# Antibody Fv variants against a bacterial HIT domain-containing protein

Target, a bacterial HIT domain-containing protein (residues written without a prefix): MDCIFCKIIANEIPSTKVFDSERLIVIEDISAQAPTHLLVIPKKHYDSILDCDDDLFMTEAIAAARELSKKYKVDEKGFRLVINTNEEGGQTVFHLHMHIIGGRQLTGQMG

Starting Fv (H: marks the heavy chain and L: the light, each numbered sequentially): VH: QVQLVQSGAEVKKPGASVKVSCKASGWLLYATFSHWVRQAPGQGLEWMGYINLKKDKTKYNEKFRGKATMTSDTSASTAYMELSSLRSDDTAVYYCARNHLTSIVLGYWGQGTTVTVSS VL: DIVMTQSPSTLSASVGDRVTITCKASQDISDGLAWYQQKPGKAPKLLISDADFLQSGVPSRFSGSGSGTEFTLTISSLQPDDFATYFCQQLYSTPYTFGQGTKLEIK

The two are predicted to dock like this:
């Protein structure tokens, strides 16, 4: 069964790419849960954060998130970074990805 | 454009079985969960269960365990639900639904399949 | 199983009215609640996720609120297209139960 994020990285499935580097891409979520909803995706396939052996991915992911928060004007008002891991963590695509969610009031509930 | 297309209406006699199909198009092919929801005539919605299309594992509402069997053929992008030992109170519209790509919310629904069980 | 109780079962209203539908959970479900609109002969349509997040393409007159055990769907100025049946669903734990529905009728 093929991974949709791997296909997006290979340009086999269209996406709105808003950041592209050697290590990762950032795309707009097609089913956005907020006015700003971006996905930071490593180009190498890891099933989850538990499988990620690239020490630099998170460093670059956080740097990209800071840059994009300014571009999307959520840096001042606020945003949330989320990595869902496995079923009870709410993970539905098993290719590691970090959500950037903002542009509206987010609830204070964490689960 | 994405959609879920279900198989056509079925009329069955008590004791028979029926297998409803639900075919996904576009990026819905990559959604992890295919859910099934029933609606008896004039009634509300009942969640029947889901199949995890990536792991081929199911979670049933206990009310429907033994009545419903959920399967998939991911090469054809199709999920199936089979109802066995049909009774008149199995008459309902059966919907498939799939989650948003990156969340568990049921954002996409098939058109529904009417199953009528009558003598 | 988590029981979802909607009120009222039927609501009569006129175009332009503000209407509110409530959904009560039998236990704390955090914000794990969705609202759906269903018209006769059609599949349900997702309106709101996570109690208060309006889905793309849904008119801004729809809003949701609540957390824990009590939730509301509000239509600020009712339009002819809004006459339908509305369902809540909890997505907190399986089985993902629905409320019994609220039929919104033209007065």
């Amino acid at each position: 069964m093929d991974c949709i994020f791997c296909k997006i990285i290979a340009n086999e499935i269209p996406s709105t790419k808003v950041f592209d580097s050697e290590r990762l891409i950032v795309i707009e979520d097609i089913s956005a849960q907020a006015p700003t909803h971006l996905l930071v995706i490593p180009k190498k396939h890891y099933d989850s954060i538990l499988d990620c052996d690239d020490d630099l991915f998170m460093t670059e992911a956080i740097a990209a998130a800071r840059e994009l928060s300014k571009k999307y004007k959520v840096d001042e008002k606020g945003f949330r970074l989320v990595i869902n891991t496995n079923e009870e963590g709410g993970q539905t695509v098993f290719h590691l990805h970090m959500h950037i969610i903002g542009g509206r009031q987010l609830t204070g509930q964490m689960g | 454009q994405v959609q879920l297309v279900q198989s056509g209406a079925e009329v069955k006699k008590p004791g028979a079985s029926v297998k409803v199909s639900c075919k996904a198009s576009g990026w819905l092919l990559y959604a992890t969960f295919s859910h099934w929801v029933r609606q008896a005539p004039g009634q509300g919605l009942e969640w029947m269960g889901y199949i995890n299309l990536k792991k081929d594992k199911t979670k049933y509402n206990e009310k429907f365990r033994g009545k419903a069997t959920m399967t998939s053929d991911t090469s054809a992008s199709t999920a199936y639900m089979e109802l066995s030992s049909l009774r008149s109170d199995d008459t309902a519209v059966y919907y498939c639904a799939r989650n948003h790509l990156t969340s568990i919310v049921l954002g996409y629904w098939g058109q529904g399949t009417t199953v009528t069980v009558s003598s | 199983d988590i029981v979802m109780t909607q009120s009222p079962s039927t609501l009569s209203a006129s175009v332009g009215d503000r209407v509110t539908i409530t959904c009560k959970a039998s236990q704390d479900i955090s914000d794990g609640l969705a609202w759906y609109q269903q018209k006769p002969g059609k599949a349900p349509k997702l309106l709101i996720s996570d109690a208060d997040f309006l889905q793309s393409g849904v008119p801004s007159r729809f809003s949701g609120s609540g957390s824990g055990t009590e939730f509301t769907l509000t239509i600020s100025s009712l339009q002819p297209d809004d006459f339908a049946t509305y369902f809540c669903q909890q997505l907190y734990s399986t089985p993902y139960t629905f409320g019994q529905g609220t039929k919104l009728e033209i007065k």

All structures and binding outcomes here were computed predictions, and none was measured in an assay.

1. The predicted binding call for H:Leu53Ile was no change from the starting design, which remained the parent. Neither leucine nor its isomer made a lasting contact with the target from this CDR-H2 position, so moving the branch point of the side chain probably had little to act on.

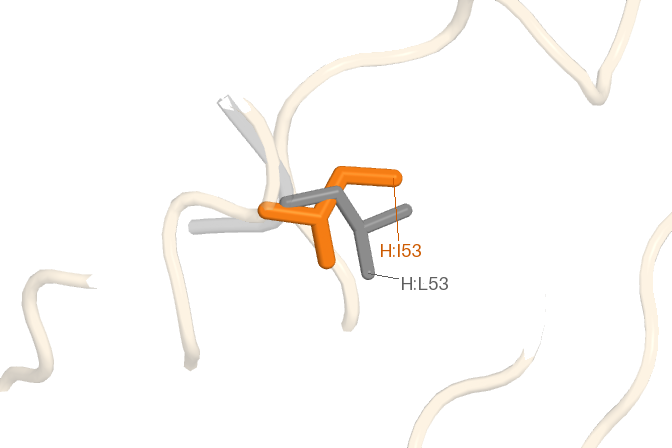
H:Leu53Ile, with the old side chain gray and the new one orange; target residues, blue in close-ups, were too distant to be drawn here. The close-ups each come from a single predicted structure, whose polar contacts are dashed; a bond that most other predictions lack is treated as absent in the text.

2. Versus the parent, the L:Ser30His variant was predicted to be an equally good binder, and it was not kept. The CDR-L1 serine had hydrogen-bonded to the backbone of target Gly111. Histidine preserved that bond and also rested against Gln109, but the added contact with this loop apparently counted for little.

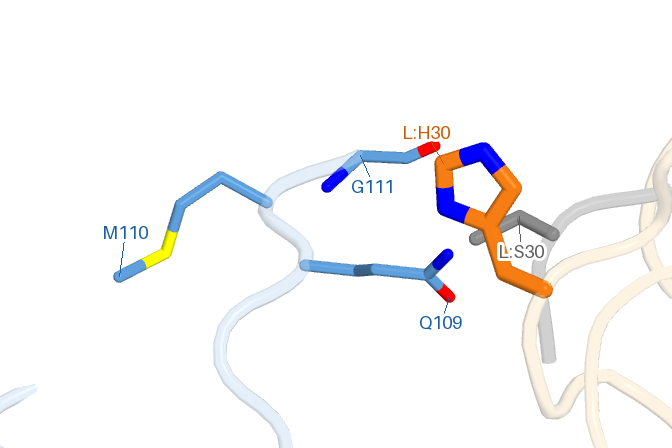
L:Ser30His beside target Gln109, Met110 and Gly111.

3. No effect on affinity was expected from H:Thr102Ser, so threonine stayed. In CDR-H3, it had hydrogen-bonded to Asp29 and packed against Leu39 in a target strand. Serine, which has the hydroxyl but lacks the methyl group, held Asp29 and let go of Leu39. Nearby, H:Leu101 gained contact with Ile30, while H:Ser103 lost its backbone hydrogen bond to Thr92. These small shifts may have balanced out.

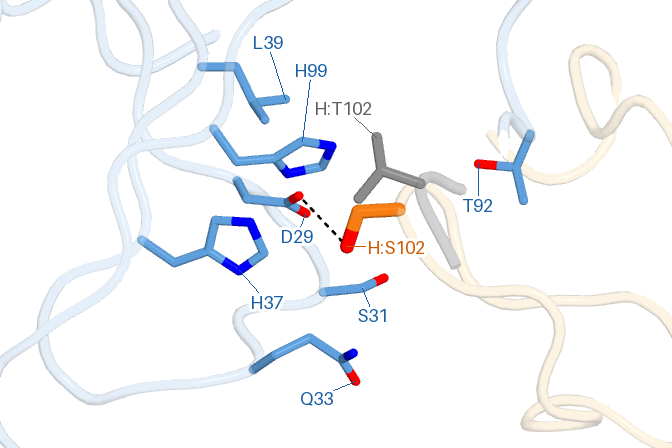
H:Thr102Ser among target residues including Asp29, Leu39, Thr92 and His99.

4. The computed binding call for H:Leu101Ala/L:Phe53Asp was a large loss, and both edits were dropped. In the parent, H:Leu101 of CDR-H3 lay against Ile4 and Val93, with its backbone hydrogen-bonded to Thr92. L:Phe53 of CDR-L2 covered Ala32, Gln33, Ala34 and Arg104. The variant could not be placed reliably on the target, so its contacts were unknown. Both edits removed nonpolar bulk, a plausible cause, but their shares could not be separated.

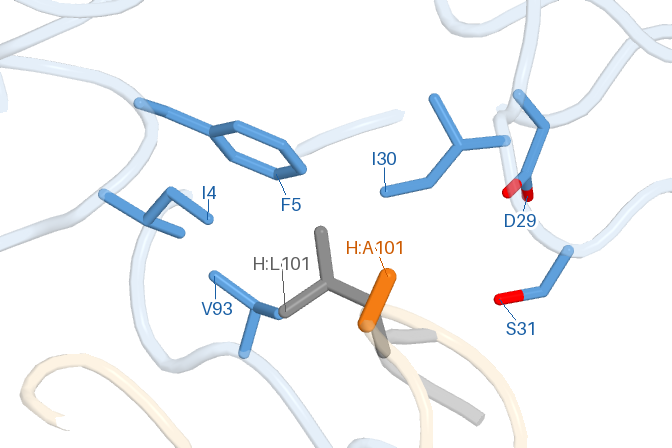
H:Leu101Ala with target Ile4, Phe5, Ile30 and Val93.

5. Versus the parent, H:Leu101Thr/L:Gln55Thr was modelled as a much weaker binder and was discarded. No dependable binding position emerged for it. L:Gln55 in CDR-L2 had only grazed Gln33, which made the leucine edit the likelier cause, although it was not tested alone. Threonine is shorter and more polar than leucine and would probably fit poorly against Ile4 and Val93.

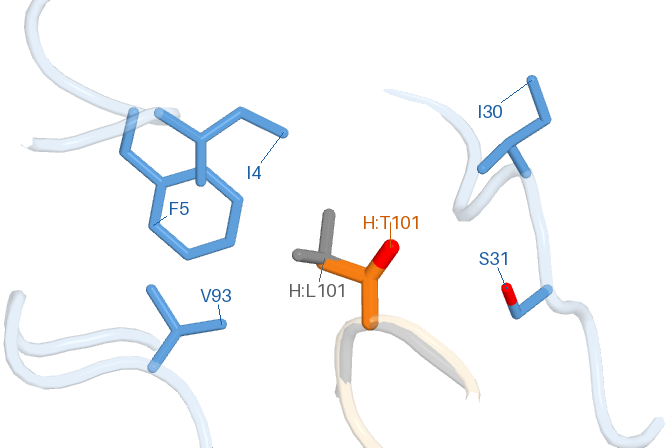
H:Leu101Thr with target Ile4, Phe5, Ile30, Ser31 and Val93.

6. The expected effect of H:His100Asn/L:Asp31Gln on affinity was neutral, and the parent stood. H:His100 in CDR-H3 had packed against Ser31 and hydrogen-bonded to Gln33; asparagine retained only the packing. In CDR-L1, glutamine kept the aspartate's hydrogen bond to Thr107 and also leaned on that residue, while H:Thr102 added packing against Asp29. Neither the histidine's bond nor the aspartate's charge appeared essential, though opposing effects could have cancelled.

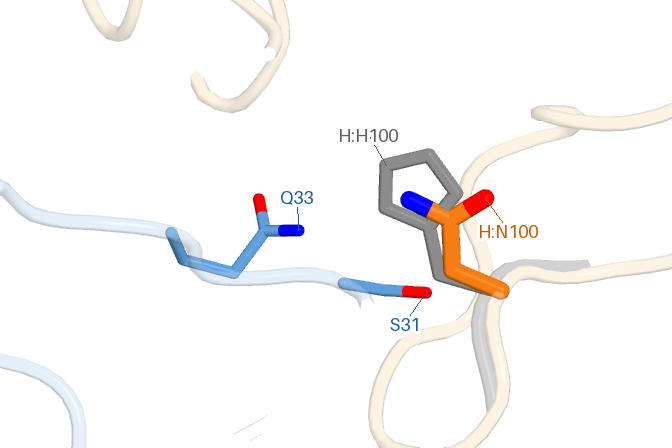
H:His100Asn beside target Ser31 and Gln33.

7. The predicted binding call for H:His100Leu was a gain, and this variant became the parent. Leucine stayed against Ser31 and gave up the hydrogen bond to Gln33. Its CDR-H3 neighbours made new contacts, H:Leu101 with Ile30 and H:Thr102 with His99. Asparagine had shed the same bond without a net benefit, so leucine's nonpolar character was the more plausible explanation. It costs less to remove from water and may have helped the loop settle against the target.

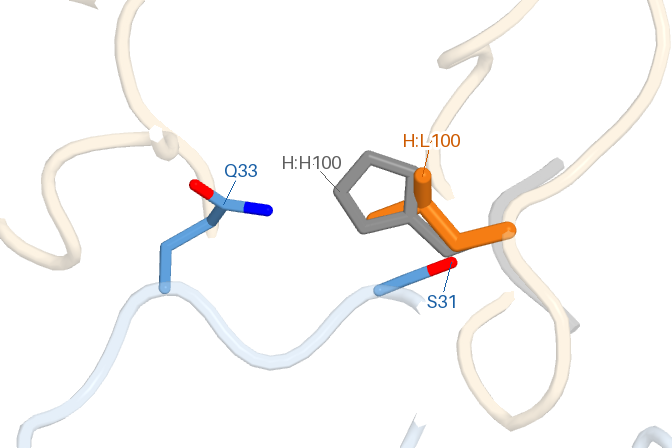
H:His100Leu beside target Ser31 and Gln33.

8. Versus the new parent, H:Thr32Arg/L:Ser30Met was predicted to be the weaker binder and was set aside. H:Thr32 in CDR-H1 had hydrogen-bonded to the Thr92 backbone and touched Phe94; arginine reached to the Asp2 backbone instead. Methionine replaced the serine's hydrogen bond to Gly111 with packing against Gln109 and Gly111. Elsewhere, H:Tyr50 lost its bond to Glu87, while H:Asn99 met Thr92 and H:Ile104 met Gly90. The long arginine may have disturbed the fit around Thr92 and Phe94, but a cost from methionine could not be excluded.

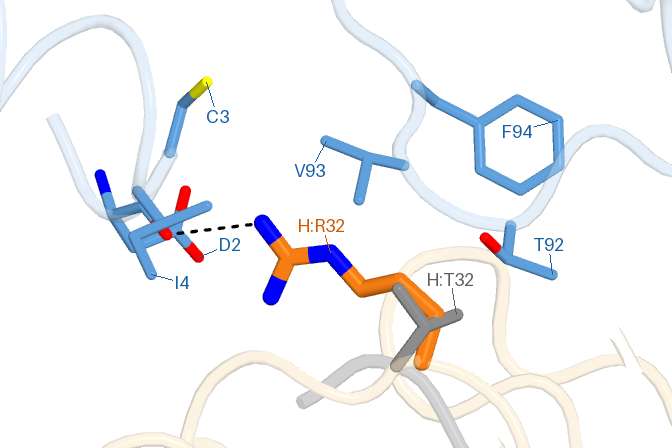
H:Thr32Arg with target Asp2, Ile4, Thr92 and Phe94.

9. The computed effect of H:Tyr30Asp/H:Thr102Tyr on affinity was strongly detrimental, and neither edit was kept. H:Tyr30 in CDR-H1 had spread across Asp2, Ile4, Lys7 and Ile13. H:Thr102 had fitted against Asp29, Leu39 and His99, hydrogen-bonding to the aspartate. The variant's placement was too uncertain to assign new contacts. Aspartate would put a charge where a ring had covered isoleucines, and tyrosine was probably too large for the threonine's niche. Either could have accounted for the result.

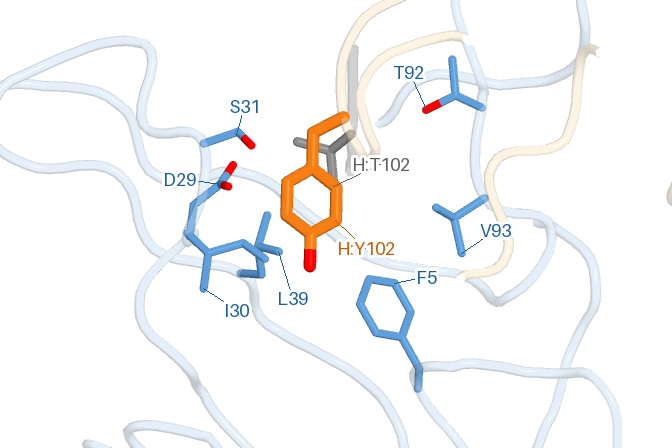
H:Thr102Tyr with target Phe5, Asp29, Leu39 and Thr92.

10. The modelled binding call for H:Leu101His/L:Asp31His was a large loss, leaving the parent in place. H:Leu101 had sat among Ile4, Ile30 and Val93, whereas L:Asp31 had no persistent contact in this parent. The variant gave no trustworthy bound structure. Suspicion fell mainly on the heavy-chain edit, since a flat, polar imidazole is a poor substitute for leucine among aliphatic side chains.

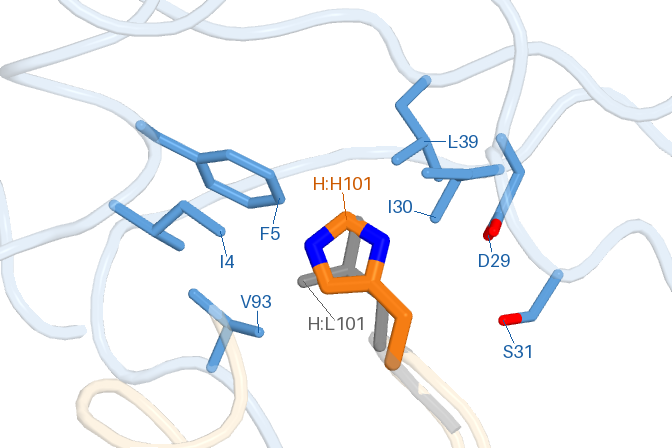
H:Leu101His with target Ile4, Ile30, Leu39 and Val93.

11. Versus the parent, H:Leu101His/L:Ser30Leu was predicted to bind far more weakly and was also dropped. Its position on the target was again unresolved. Leucine in CDR-L1 lacked the hydroxyl of the serine that had bonded to Gly111, which might have contributed. However, every replacement of H:Leu101 had fared similarly whatever edit accompanied it, suggesting that its packing against Ile4, Ile30 and Val93 anchored the interface.

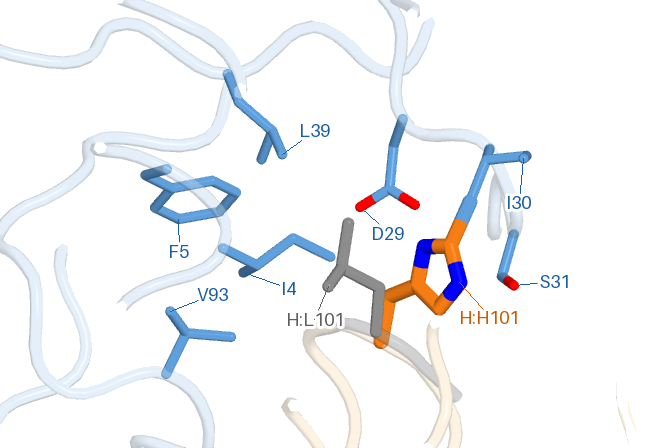
H:Leu101His among target Ile4, Phe5, Asp29, Ile30 and Val93.

12. The expected effect of H:Lys54Tyr/L:Phe53Trp on affinity was beneficial, and both edits entered the parent. H:Lys54 in CDR-H2 had hydrogen-bonded to the Asp2 backbone. Tyrosine instead packed against Met1, Asp47 and Phe94 and hydrogen-bonded to Asp47. In CDR-L2, tryptophan kept the phenylalanine's contacts with Ala34 and Arg104, extended over Gln33 and Pro35, and bonded to the Ala32 backbone. H:Lys55 also met Phe94, H:Ile104 met Gly90, and L:Gln55 bonded to Gln33. Each new ring paired a broad face with a hydrogen-bond donor, which plausibly suited these partly polar loops, but the variant did not isolate either edit.

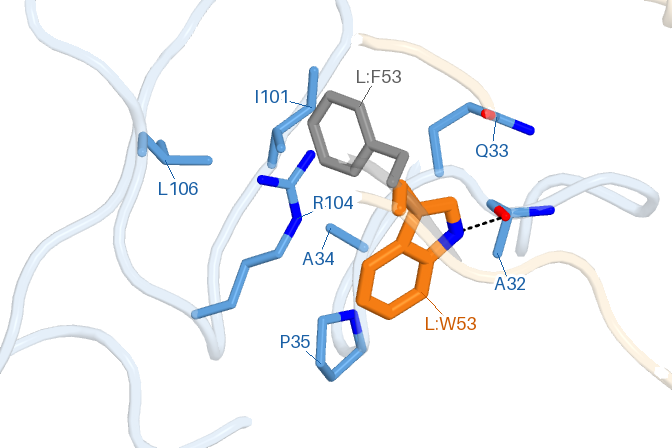
L:Phe53Trp with target Ala32, Gln33, Ala34, Pro35 and Arg104.

13. The predicted binding call for L:Ser30Gly was no change, and serine was retained. In this parent it rested against Gln109, which glycine only brushed. The hydrogen bonds from L:Asp31 to Thr107 and from L:Gln55 to Gln33 also disappeared. With both histidine and glycine tolerated, this CDR-L1 side chain seemed to contribute little.

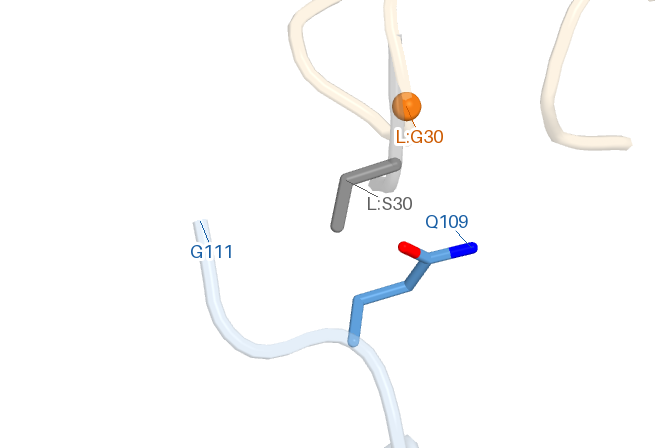
L:Ser30Gly beside target Gln109 and Gly111.

14. Versus the parent, H:Lys55Tyr/L:Ser49Asn was modelled as the stronger binder, and both edits were carried forward. In CDR-H2, tyrosine maintained the lysine's packing against Phe94 and added a hydrogen bond to Asp47, joining H:Tyr54 on the same patch. In the light-chain framework, asparagine bonded to Gln33 as serine had. The bond between L:Asp31 and Thr107 was lost. The new link to Asp47 offered the most visible explanation, although asparagine might also have met Gln33 with better geometry, and neither edit was tried alone.

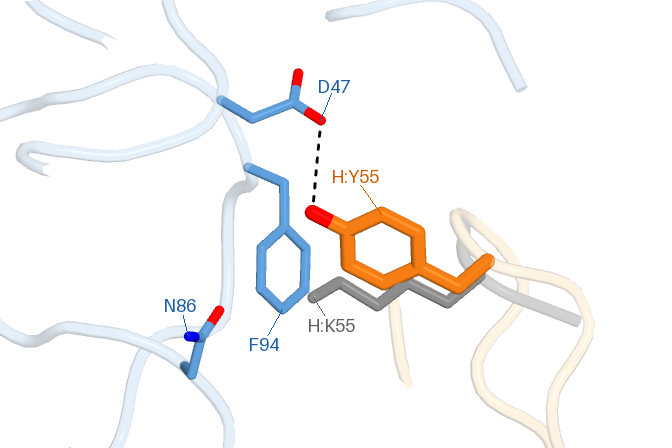
H:Lys55Tyr with target Asp47, Asn86 and Phe94.

15. No effect on affinity was predicted for H:Trp27Tyr/L:Trp53Phe, so the parent kept both tryptophans. In CDR-H1, tyrosine lay against Ile30 as tryptophan had. In CDR-L2, phenylalanine still covered Gln33, Ala34 and Arg104 but lost Pro35 and the hydrogen bonds to the Ala32 and Gln33 backbone. L:Asp31 regained its bond to Thr107, while H:Thr102 lost contact with Leu39 and His99. A smaller aromatic ring seemed adequate at both edited positions.

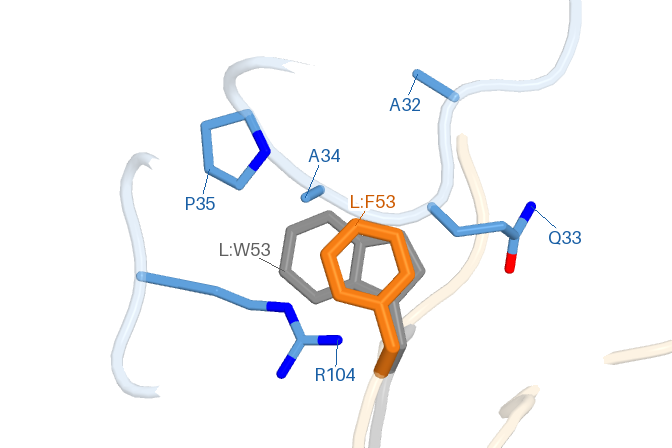
L:Trp53Phe with target Ala32, Gln33, Ala34, Pro35 and Arg104.

16. The computed binding call for L:Tyr92Leu was no change, and the edit was not adopted. This CDR-L3 tyrosine had only skimmed Gly111, and leucine made no consistent contact, as suited a position at the rim. The salt bridge from L:Asp52 to Arg104 was also lost. The contacts did not explain why that carried no apparent cost.

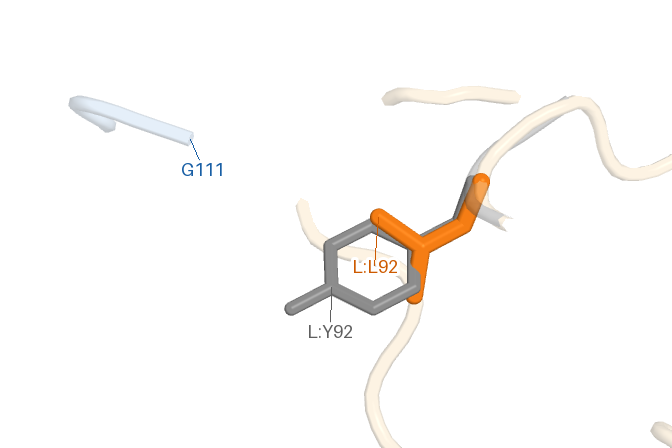
L:Tyr92Leu beside target Gly111.

17. Versus the parent, H:Thr32Asn/L:Trp53Phe was expected to bind about equally well and did not replace it. Asparagine reproduced the threonine's hydrogen bond to the Thr92 backbone and its contact with Phe94. Arginine had done neither, suggesting that the site suited a compact polar residue. Phenylalanine again gave up Pro35 and the bonds to the Ala32 and Gln33 backbone, while L:Asp31 recovered Thr107 and H:Thr102 lost His99. This repeated tolerance of phenylalanine hinted that H:Tyr54 had mattered more in variant 12, though the accompanying edits left that unproven.

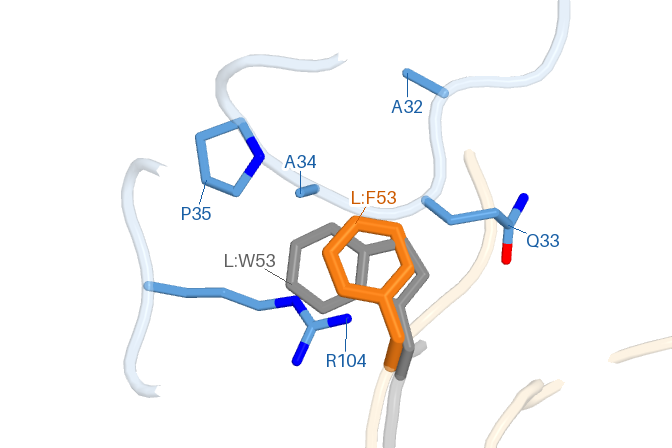
L:Trp53Phe against target Ala32 through Pro35 and Arg104.

The best design overall was variant 14: VH: QVQLVQSGAEVKKPGASVKVSCKASGWLLYATFSHWVRQAPGQGLEWMGYINLYYDKTKYNEKFRGKATMTSDTSASTAYMELSSLRSDDTAVYYCARNLLTSIVLGYWGQGTTVTVSS VL: DIVMTQSPSTLSASVGDRVTITCKASQDISDGLAWYQQKPGKAPKLLINDADWLQSGVPSRFSGSGSGTEFTLTISSLQPDDFATYFCQQLYSTPYTFGQGTKLEIK

It carried H:Lys54Tyr/H:Lys55Tyr/H:His100Leu/L:Ser49Asn/L:Phe53Trp and was predicted to bind far better than the starting Fv. Its interface was modelled with moderate confidence.

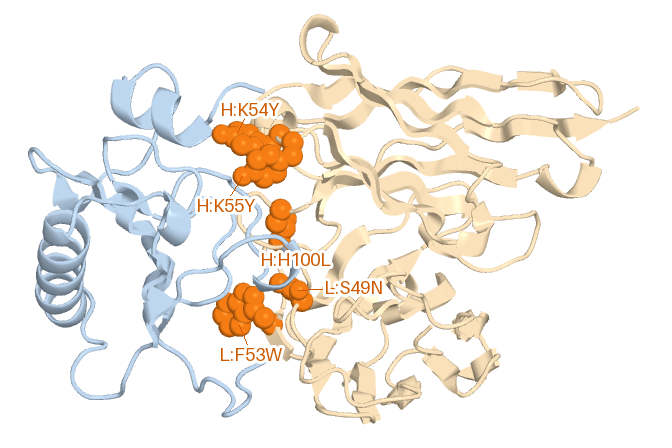
The whole final complex, with the target pale blue, the binder pale orange and the side chains that differ from the start as orange spheres.

Against this target, the predictions favored a largely nonpolar CDR-H3. H:Leu101 lay against Ile4, Ile30 and Val93, leucine was preferred to histidine at H:100, and a small hydroxyl-bearing residue at H:102 met Asp29. Around that core, they favored aromatic rings and compact polar groups. H:Tyr54 and H:Tyr55 bridged Asp47 and Phe94, H:Tyr30 covered Ile4 and Ile13, and threonine or asparagine at H:32 reached the Thr92 backbone. On the light chain, tryptophan or phenylalanine at L:53 covered Ala34 and Arg104, with L:Asn49 and L:Gln55 hydrogen-bonding to Gln33.

The predictions argued against small or polar replacements for H:Leu101. Less certainly, since each came from a single paired variant, they also disfavored a bulky ring at H:102, arginine at H:32, and aspartate at H:30 or L:53. Single edits at the peripheral positions H:53, L:30 and L:92 left predicted binding about where it was.